The surface this binder covered was a patch of helices, strands and loops on a Bradyrhizobium protein annotated as containing a zinc- or iron-chelating domain. It offered a mix of hydrophobic and charged side chains, along with an exposed strand edge. The binder was a 70-residue minibinder. All structures and binding effects here were computed rather than measured, so they may be mistaken.

Target sequence: MGTSDERQCGDCTLCCKVMAIEALAKPVGRWCTHCKPGRGCAIYAGRPAECEAFTCLWLADGLLDQRWKPSRSKLVVTTSEDGVEIRCDPGSPNAWRREPYAAEIRAWAEEGERNDMTVVVIIGQRMILVTPEHEFDLGIIGPDERIVRELDGTKVVGATVVRATELDATSDVGGARSTG

Starting binder: MEKIFEEFIATAPSPIGAYFMYMREIRKRLGLDRRGKNGKFEVKFSEEIEEELEKYKKEFLRLLREYLAQ

Structure prediction before any mutation:
Amino acid sequence: MGTSDERQCGDCTLCCKVMAIEALAKPVGRWCTHCKPGRGCAIYAGRPAECEAFTCLWLADGLLDQRWKPSRSKLVVTTSEDGVEIRCDPGSPNAWRREPYAAEIRAWAEEGERNDMTVVVIIGQRMILVTPEHEFDLGIIGPDERIVRELDGTKVVGATVVRATELDATSDVGGARSTG
Amino acid sequence: MEKIFEEFIATAPSPIGAYFMYMREIRKRLGLDRRGKNGKFEVKFSEEIEEELEKYKKEFLRLLREYLAQ
């Protein structure tokens, strides 16, 4: 052994910028106070549970090639139960539109449509839902807001932002919803 | 689930595509539907269901790592 056949963060620290960390009150798009940009996290062994649970897809080897290393691409890709999220460094807001990333994101959107999974680009607090037919730029999304897709069969024909509590109310027009 | 993982990784156009197929299958087996009552808008899953799905997401990544180590 002795070769670098496993991926390591090395000098990559982009997740410490693009991810919010609730336990530390760190907002999206700002460097964590424990991060030495380009060198690593000073508290890595004792990092918050949010950071421990975080999975950079580039590190998960086999999902993304070397061009997707976040320090190179300016993009941090993660999975969610609904699909994939591509967090773009706010300092490089068009990074996701450059090749080869743009072509791969389009391909993922096609696969997402076939499998009812979403592809979302996130730039700071701004969210863009990417489908094969459209880019739905949803603007600034707050922590208590969610994207709701409008579907026609398997195709996404619209997208809107709702408060998370409205998802439980299912487009309520003022009626109370009783439990049970 | 390892058998389903192997099928999807072999047939999907990409590893991300395999992940999409895997998670779609998990949702089917759990009886989960993201469409609202009239089929027009999606409904988000409860926090408990999202935590369960997170476990399957982690399992996919573990299986992928094992597959690639062979």

At the start, the binder's second helix lay against the target's V84, W108 and the stretch from E111 to M117. A short binder strand paired with the target strand carrying R149 and L151, and the third helix passed the target's E81 and L63. Every mutation was in the binder, and each trial was built on and compared with the template, meaning the best design so far.

Trial 1 was E42->D, and the predicted hold on the target was neither firmer nor looser than the template's. In the binder's strand, E42 had packed on the target's V148 and R149, with both a backbone pairing and a salt bridge to R149. The shorter aspartate lost V148 but kept the salt bridge and a hydrogen bond to the R149 backbone, which probably explains the tie. The template stayed.

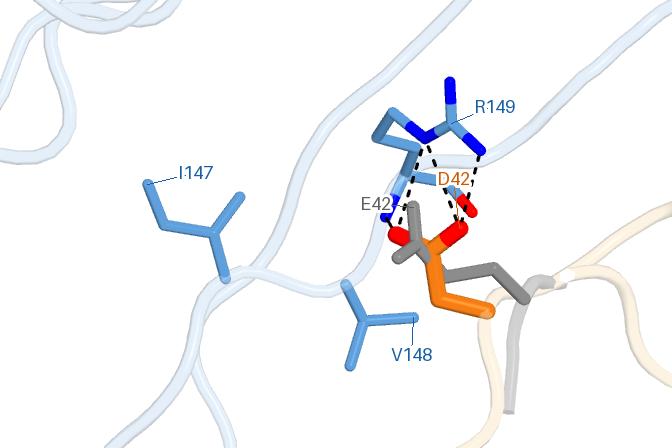
E42->D beside the target's I147, V148 and R149, with the old side chain in gray, the new one in orange and target residues in blue. Throughout, dashed lines are the polar contacts of just the one model drawn; the text follows the consensus of the predictions, so the two can differ.

Trial 2 combined F20->D, M23->F and L53->N, giving what was likely a far poorer binder than the template. F20, on the second helix, had sat among the target's G83, V84, E111, G112, N115, M117 and V119. Binder M23 had touched target M117, and L53 had touched target E81. The variant could not be placed reliably, so its contacts were unknown. Burying an aspartate in a largely hydrophobic pocket beside a glutamate was the obvious suspect, though it was not tested alone.

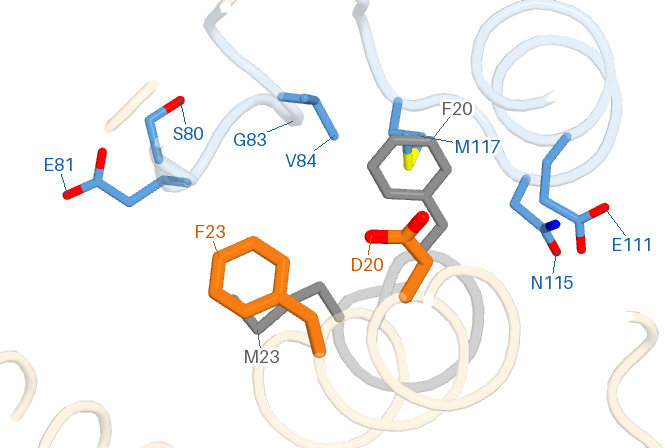
F20->D and M23->F with target residues including V84, E111, N115 and M117.

With R27->W in trial 3, the variant seemed, by prediction, to bind about as strongly as the template. R27, further along the second helix, had formed a salt bridge with the target's D116 and hydrogen bonds to the backbone of N115 and D116. Tryptophan instead lay against the target's D82 and M117. The ring's packing may have made up for the lost polar contacts, but the mutation was not kept.

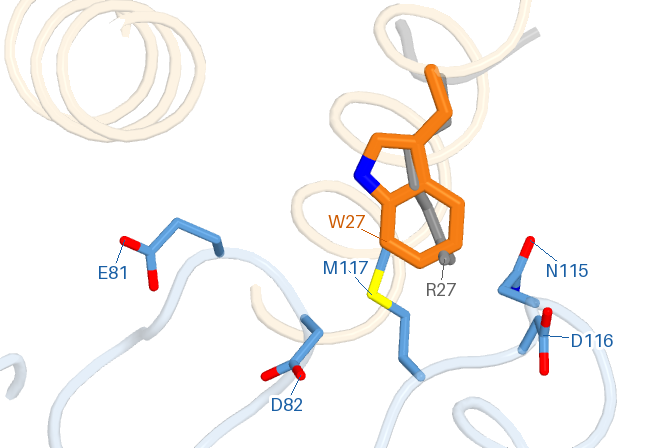
R27->W among the target's E81, D82, N115, D116 and M117.

Trial 4 brought F20->I, F41->I and F45->Y, and next to the template it was predicted to bind worse. The binder shifted on the target. I20 stayed in the pocket and reached the target's W108, but lost G83 and V119. In the strand, F41 had packed on target V148 and E150, whereas I41 touched L151 and paired with the R149 backbone. Y45 only grazed target D82. A branched side chain may have filled the pocket less well than a flat ring, although the blame could not be assigned.

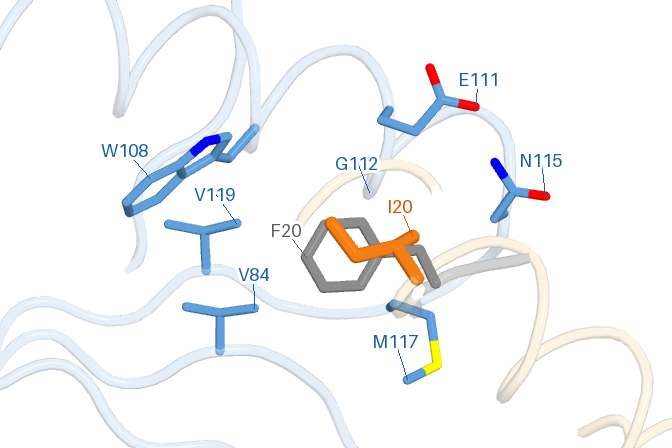
F20->I with target residues including V84, W108, M117 and V119.

In trial 5, P15->F, F20->Q and R24->D left the computed grip far looser than the template's. All three sat on the second helix, where P15 had packed on the target's L63, and R24 had touched target N115 and hydrogen-bonded to the R114 backbone. No trustworthy binding position emerged. Plausibly the pocket suited a polar glutamine poorly, and the new aspartate could not donate a hydrogen bond as arginine had.

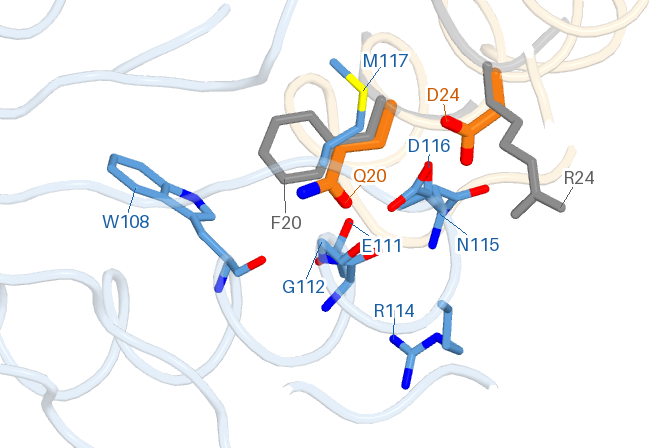
F20->Q and R24->D, with the variant laid onto the earlier design's pose, near the target's E111, R114, N115 and M117.

Trial 6 tried E42->S alone, and it was likely a better binder than the template. Serine gave up the salt bridge and backbone pairing with the target's R149, and only brushed R146, I147, V148, L167 and S171. The binder shifted, however. Its R35 gained a hydrogen bond to the target's R114 backbone and contact with T154, and its N38 bonded to the backbone of target G153. Binder F41 now supplied the pairing with R149.

My reading is that a small, neutral residue let the strand settle into a different register, which the short but still charged aspartate had not done. An attractive salt bridge was evidently dispensable. This variant became the template.

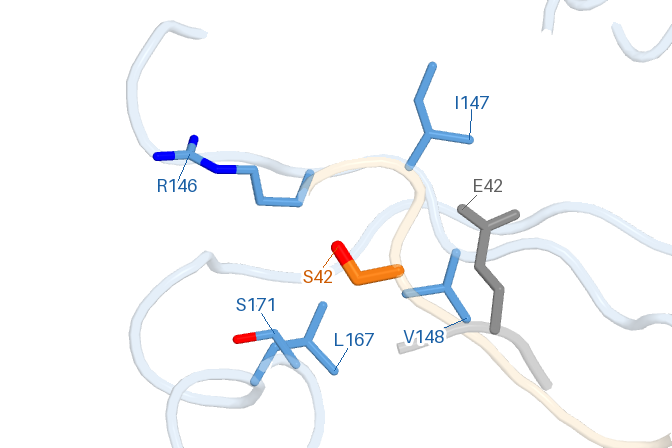
E42->S, with the old binder laid onto the new pose, near the target's R146, I147, V148, L167 and S171.

Trial 7 made L30->F, N38->L and K40->R, and the modelled binding appeared about as strong as the template's. Position 30 had no lasting target contact either way. In the loop before the strand, L38 traded the hydrogen bond to target G153 for packing on V162, while R40 stayed on target E150 and added a salt bridge. The binder moved, and its R35 lost the contacts with target R114 and T154. Gains and losses may have cancelled, and nothing was carried forward.

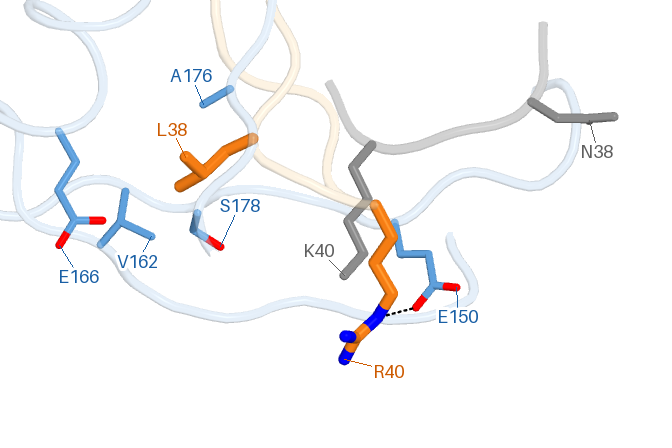
N38->L and K40->R, with the old binder laid onto the new pose, near target residues including E150 and V162.

Trial 8, with I16->Q, F41->K and I49->L, was expected to bind far worse than the template. I16, on the second helix, had packed on the target's V84 and W108. Glutamine kept only W108, and binder F20 lost touch with target V119. K41 preserved the pairing with target R149 and the contact with L151, and position 49 stayed off the interface. These modest changes did not fully explain so large a drop, though polar side chains may have covered both hydrophobic spots poorly.

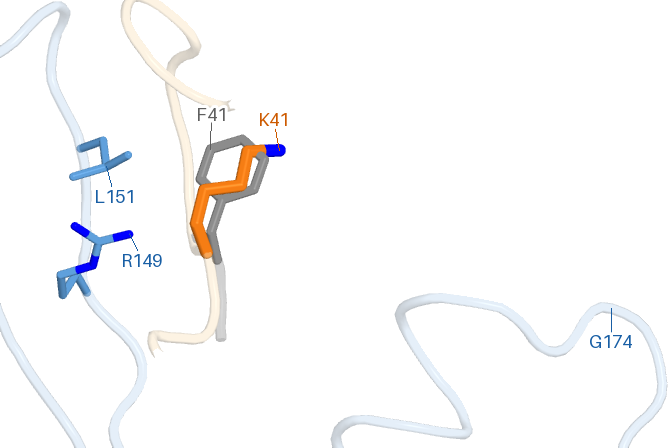
F41->K beside the target's R149, L151 and G174.

For K37->Q, F41->Y and L68->M in trial 9, the predicted hold was no firmer or looser than the template's. Like phenylalanine, Y41 paired with the target's R149 backbone and packed on L151. Loop position 37 remained at the fringe of the interface, and M68, near the binder's end, rested on target G62 where leucine had skimmed D61 and L63. Such conservative changes apparently disturbed little, and the template stood.

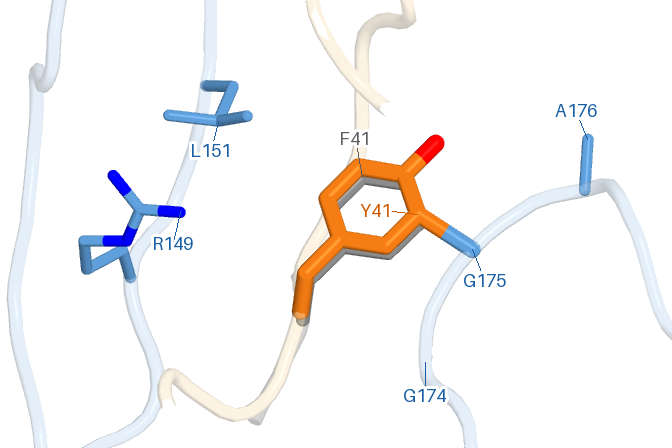
F41->Y with target residues including R149 and L151.

Trial 10 introduced N38->S, E50->R and E54->K, making a likely better binder than the template. S38 kept the hydrogen bond to the target's G153 backbone. On the third helix, E50 and E54 had both placed negative charge near the target's E81. Afterwards K54 still packed on E81, while R50 sat near another like charge, target R146. Relieving the repulsion around E81 was the most plausible benefit, but no mutation was isolated. All three entered the template.

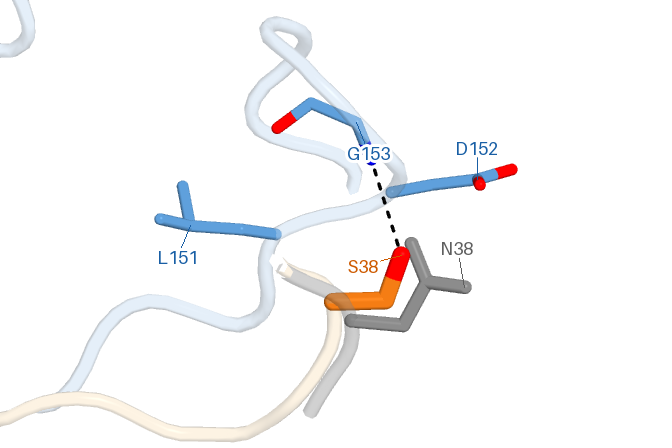
N38->S beside the target's L151, D152 and G153.

Trial 11 changed S14->G, G39->L and F41->Y, and in the model it seemed to bind far less strongly than the template. Binder G39 had paired with the backbone of the target's L151, which leucine only grazed. Y41 lost the R149 pairing and moved to target V148, and G14 lost serine's faint contact with target W108. As the binder shifted, its S38 left target G153 and its R34 lost a salt bridge to target D116. Since tyrosine had been tolerated in trial 9, I suspect that a side chain at 39 disrupted the strand.

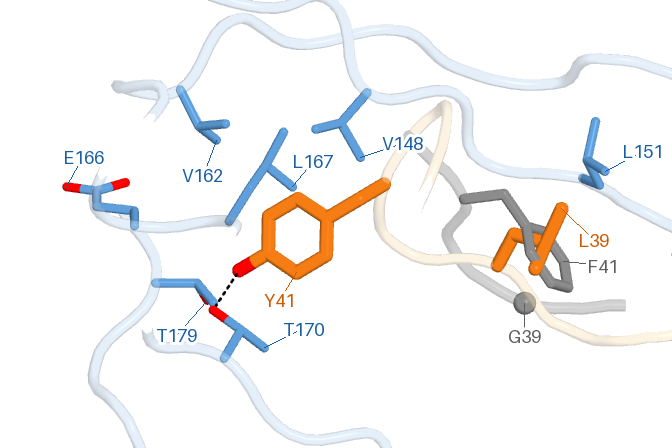
F41->Y and G39->L with target residues including V148, L151 and L167.

Trial 12 carried P15->I, G39->S and S42->F, and its computed binding was worse than the template's. I15 kept the target's L63 and added D61. F42 packed on target I147 and V148, where serine had rested on L167. S39 made no lasting contact, so the pairing with target L151 vanished again, and the shifted binder lost the same links to G153 and D116. That fitted a need for glycine at 39, although the bulk at 42 could also have displaced the strand.

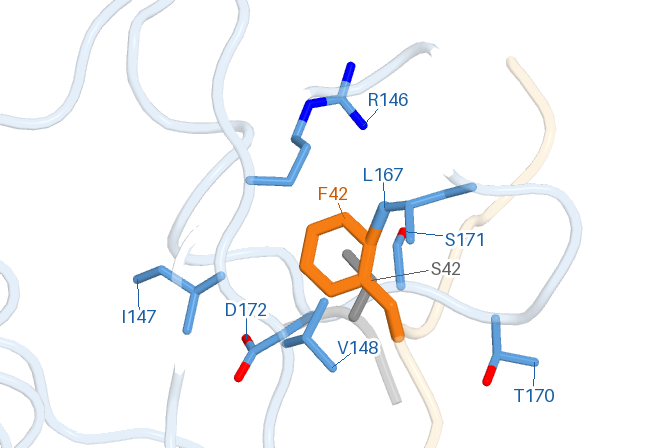
S42->F with target residues including I147, V148 and L167.

In trial 13, P15->A, R34->Y and L53->I gave a predicted hold far looser than the template's. A15 still touched the target's L63, and I53 still touched E81. Loop residue R34 had bridged to target D116, despite lying near the positive R149, whereas tyrosine found no stable partner. Binder S38 also lost its bond to target G153, and binder V43 lost its backbone pairing with target I147. The arginine may have helped hold both loop and strand in place, though it was never changed alone.

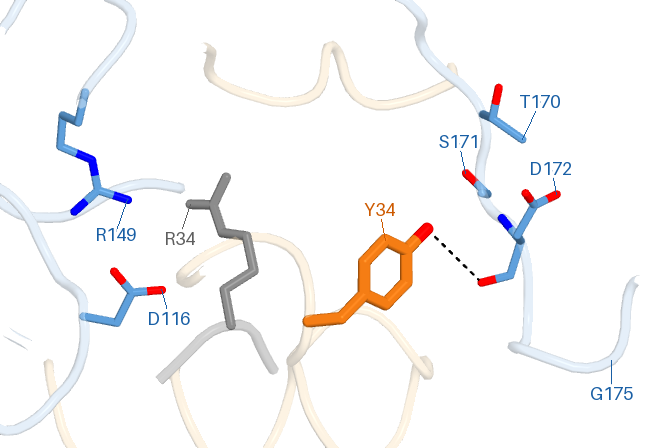
R34->Y with target residues including D116 and R149.

Trial 14 put together P13->V, F20->V and K37->S, and was likely a far poorer binder than the template. P13, just before the second helix, had packed on the target's E111, while K37 had been only lightly involved. The variant had no dependable placement on the target. Valine was probably too small to replace F20 in the pocket, but losing the proline may have contributed.

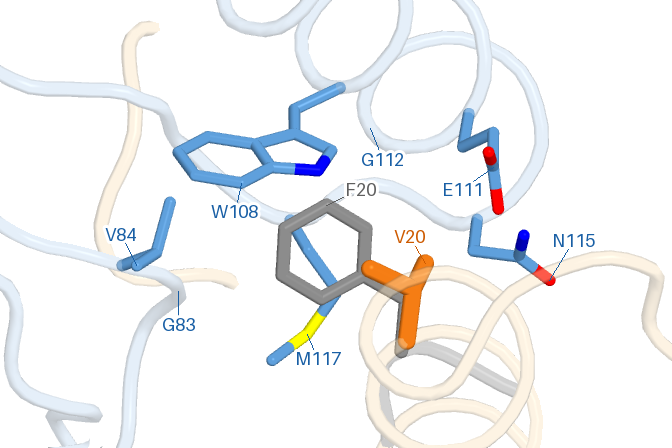
F20->V, with the variant laid onto the earlier design's pose, among target residues including V84, W108, E111 and M117.

Trial 15 was K40->Y, which appeared in the prediction to bind about as strongly as the template. Lysine had packed on the target's E150, and tyrosine extended that contact to V148 and R177. Elsewhere, binder Y19 gained target M117, and binder R27 exchanged its salt bridge with target D116 for a hydrogen bond to the N115 backbone. The wider contact brought no evident benefit, so the template stayed.

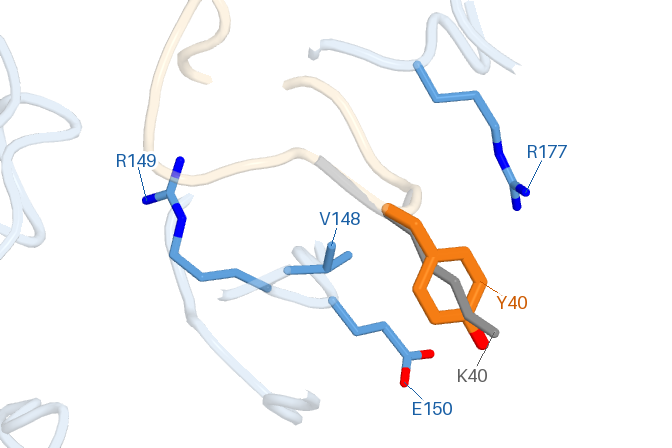
K40->Y beside the target's V148, R149, E150 and R177.

The best design overall came from trial 10 and carried N38->S, E42->S, E50->R and E54->K. It was predicted to bind far better than the starting design, with a confidently modelled interface.

Final binder: MEKIFEEFIATAPSPIGAYFMYMREIRKRLGLDRRGKSGKFSVKFSEEIREELKKYKKEFLRLLREYLAQ

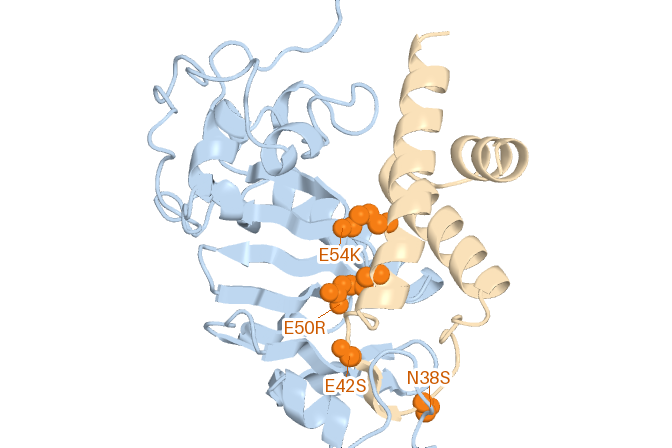
The whole final complex, with the target in pale blue, the binder in pale orange and the side chains that differ from the start as orange spheres.

Taken together, the predictions favored a large aromatic residue at binder position 20, in the target pocket lined by V84, M117 and V119, with a hydrophobic neighbour at 16 against target W108. Every variant lacking F20 or I16 fared worse, though always alongside other mutations. Along the target's I147 to L151 edge, they favored unbroken backbone pairing, with glycine at binder position 39, an aromatic ring at 41 and a small, neutral serine at 42. Around these, they favored arginine at binder position 34 facing target D116, and positive rather than negative side chains at 50 and 54, on the helix passing target E81. Binder positions 27 and 40 accepted either a basic or an aromatic residue.

The changes to avoid, going by the same predictions, were small or polar residues in the pocket, polar ones at 16 or 41, any side chain at 39, bulk or negative charge at 42, and acidic residues crowding the target's E81.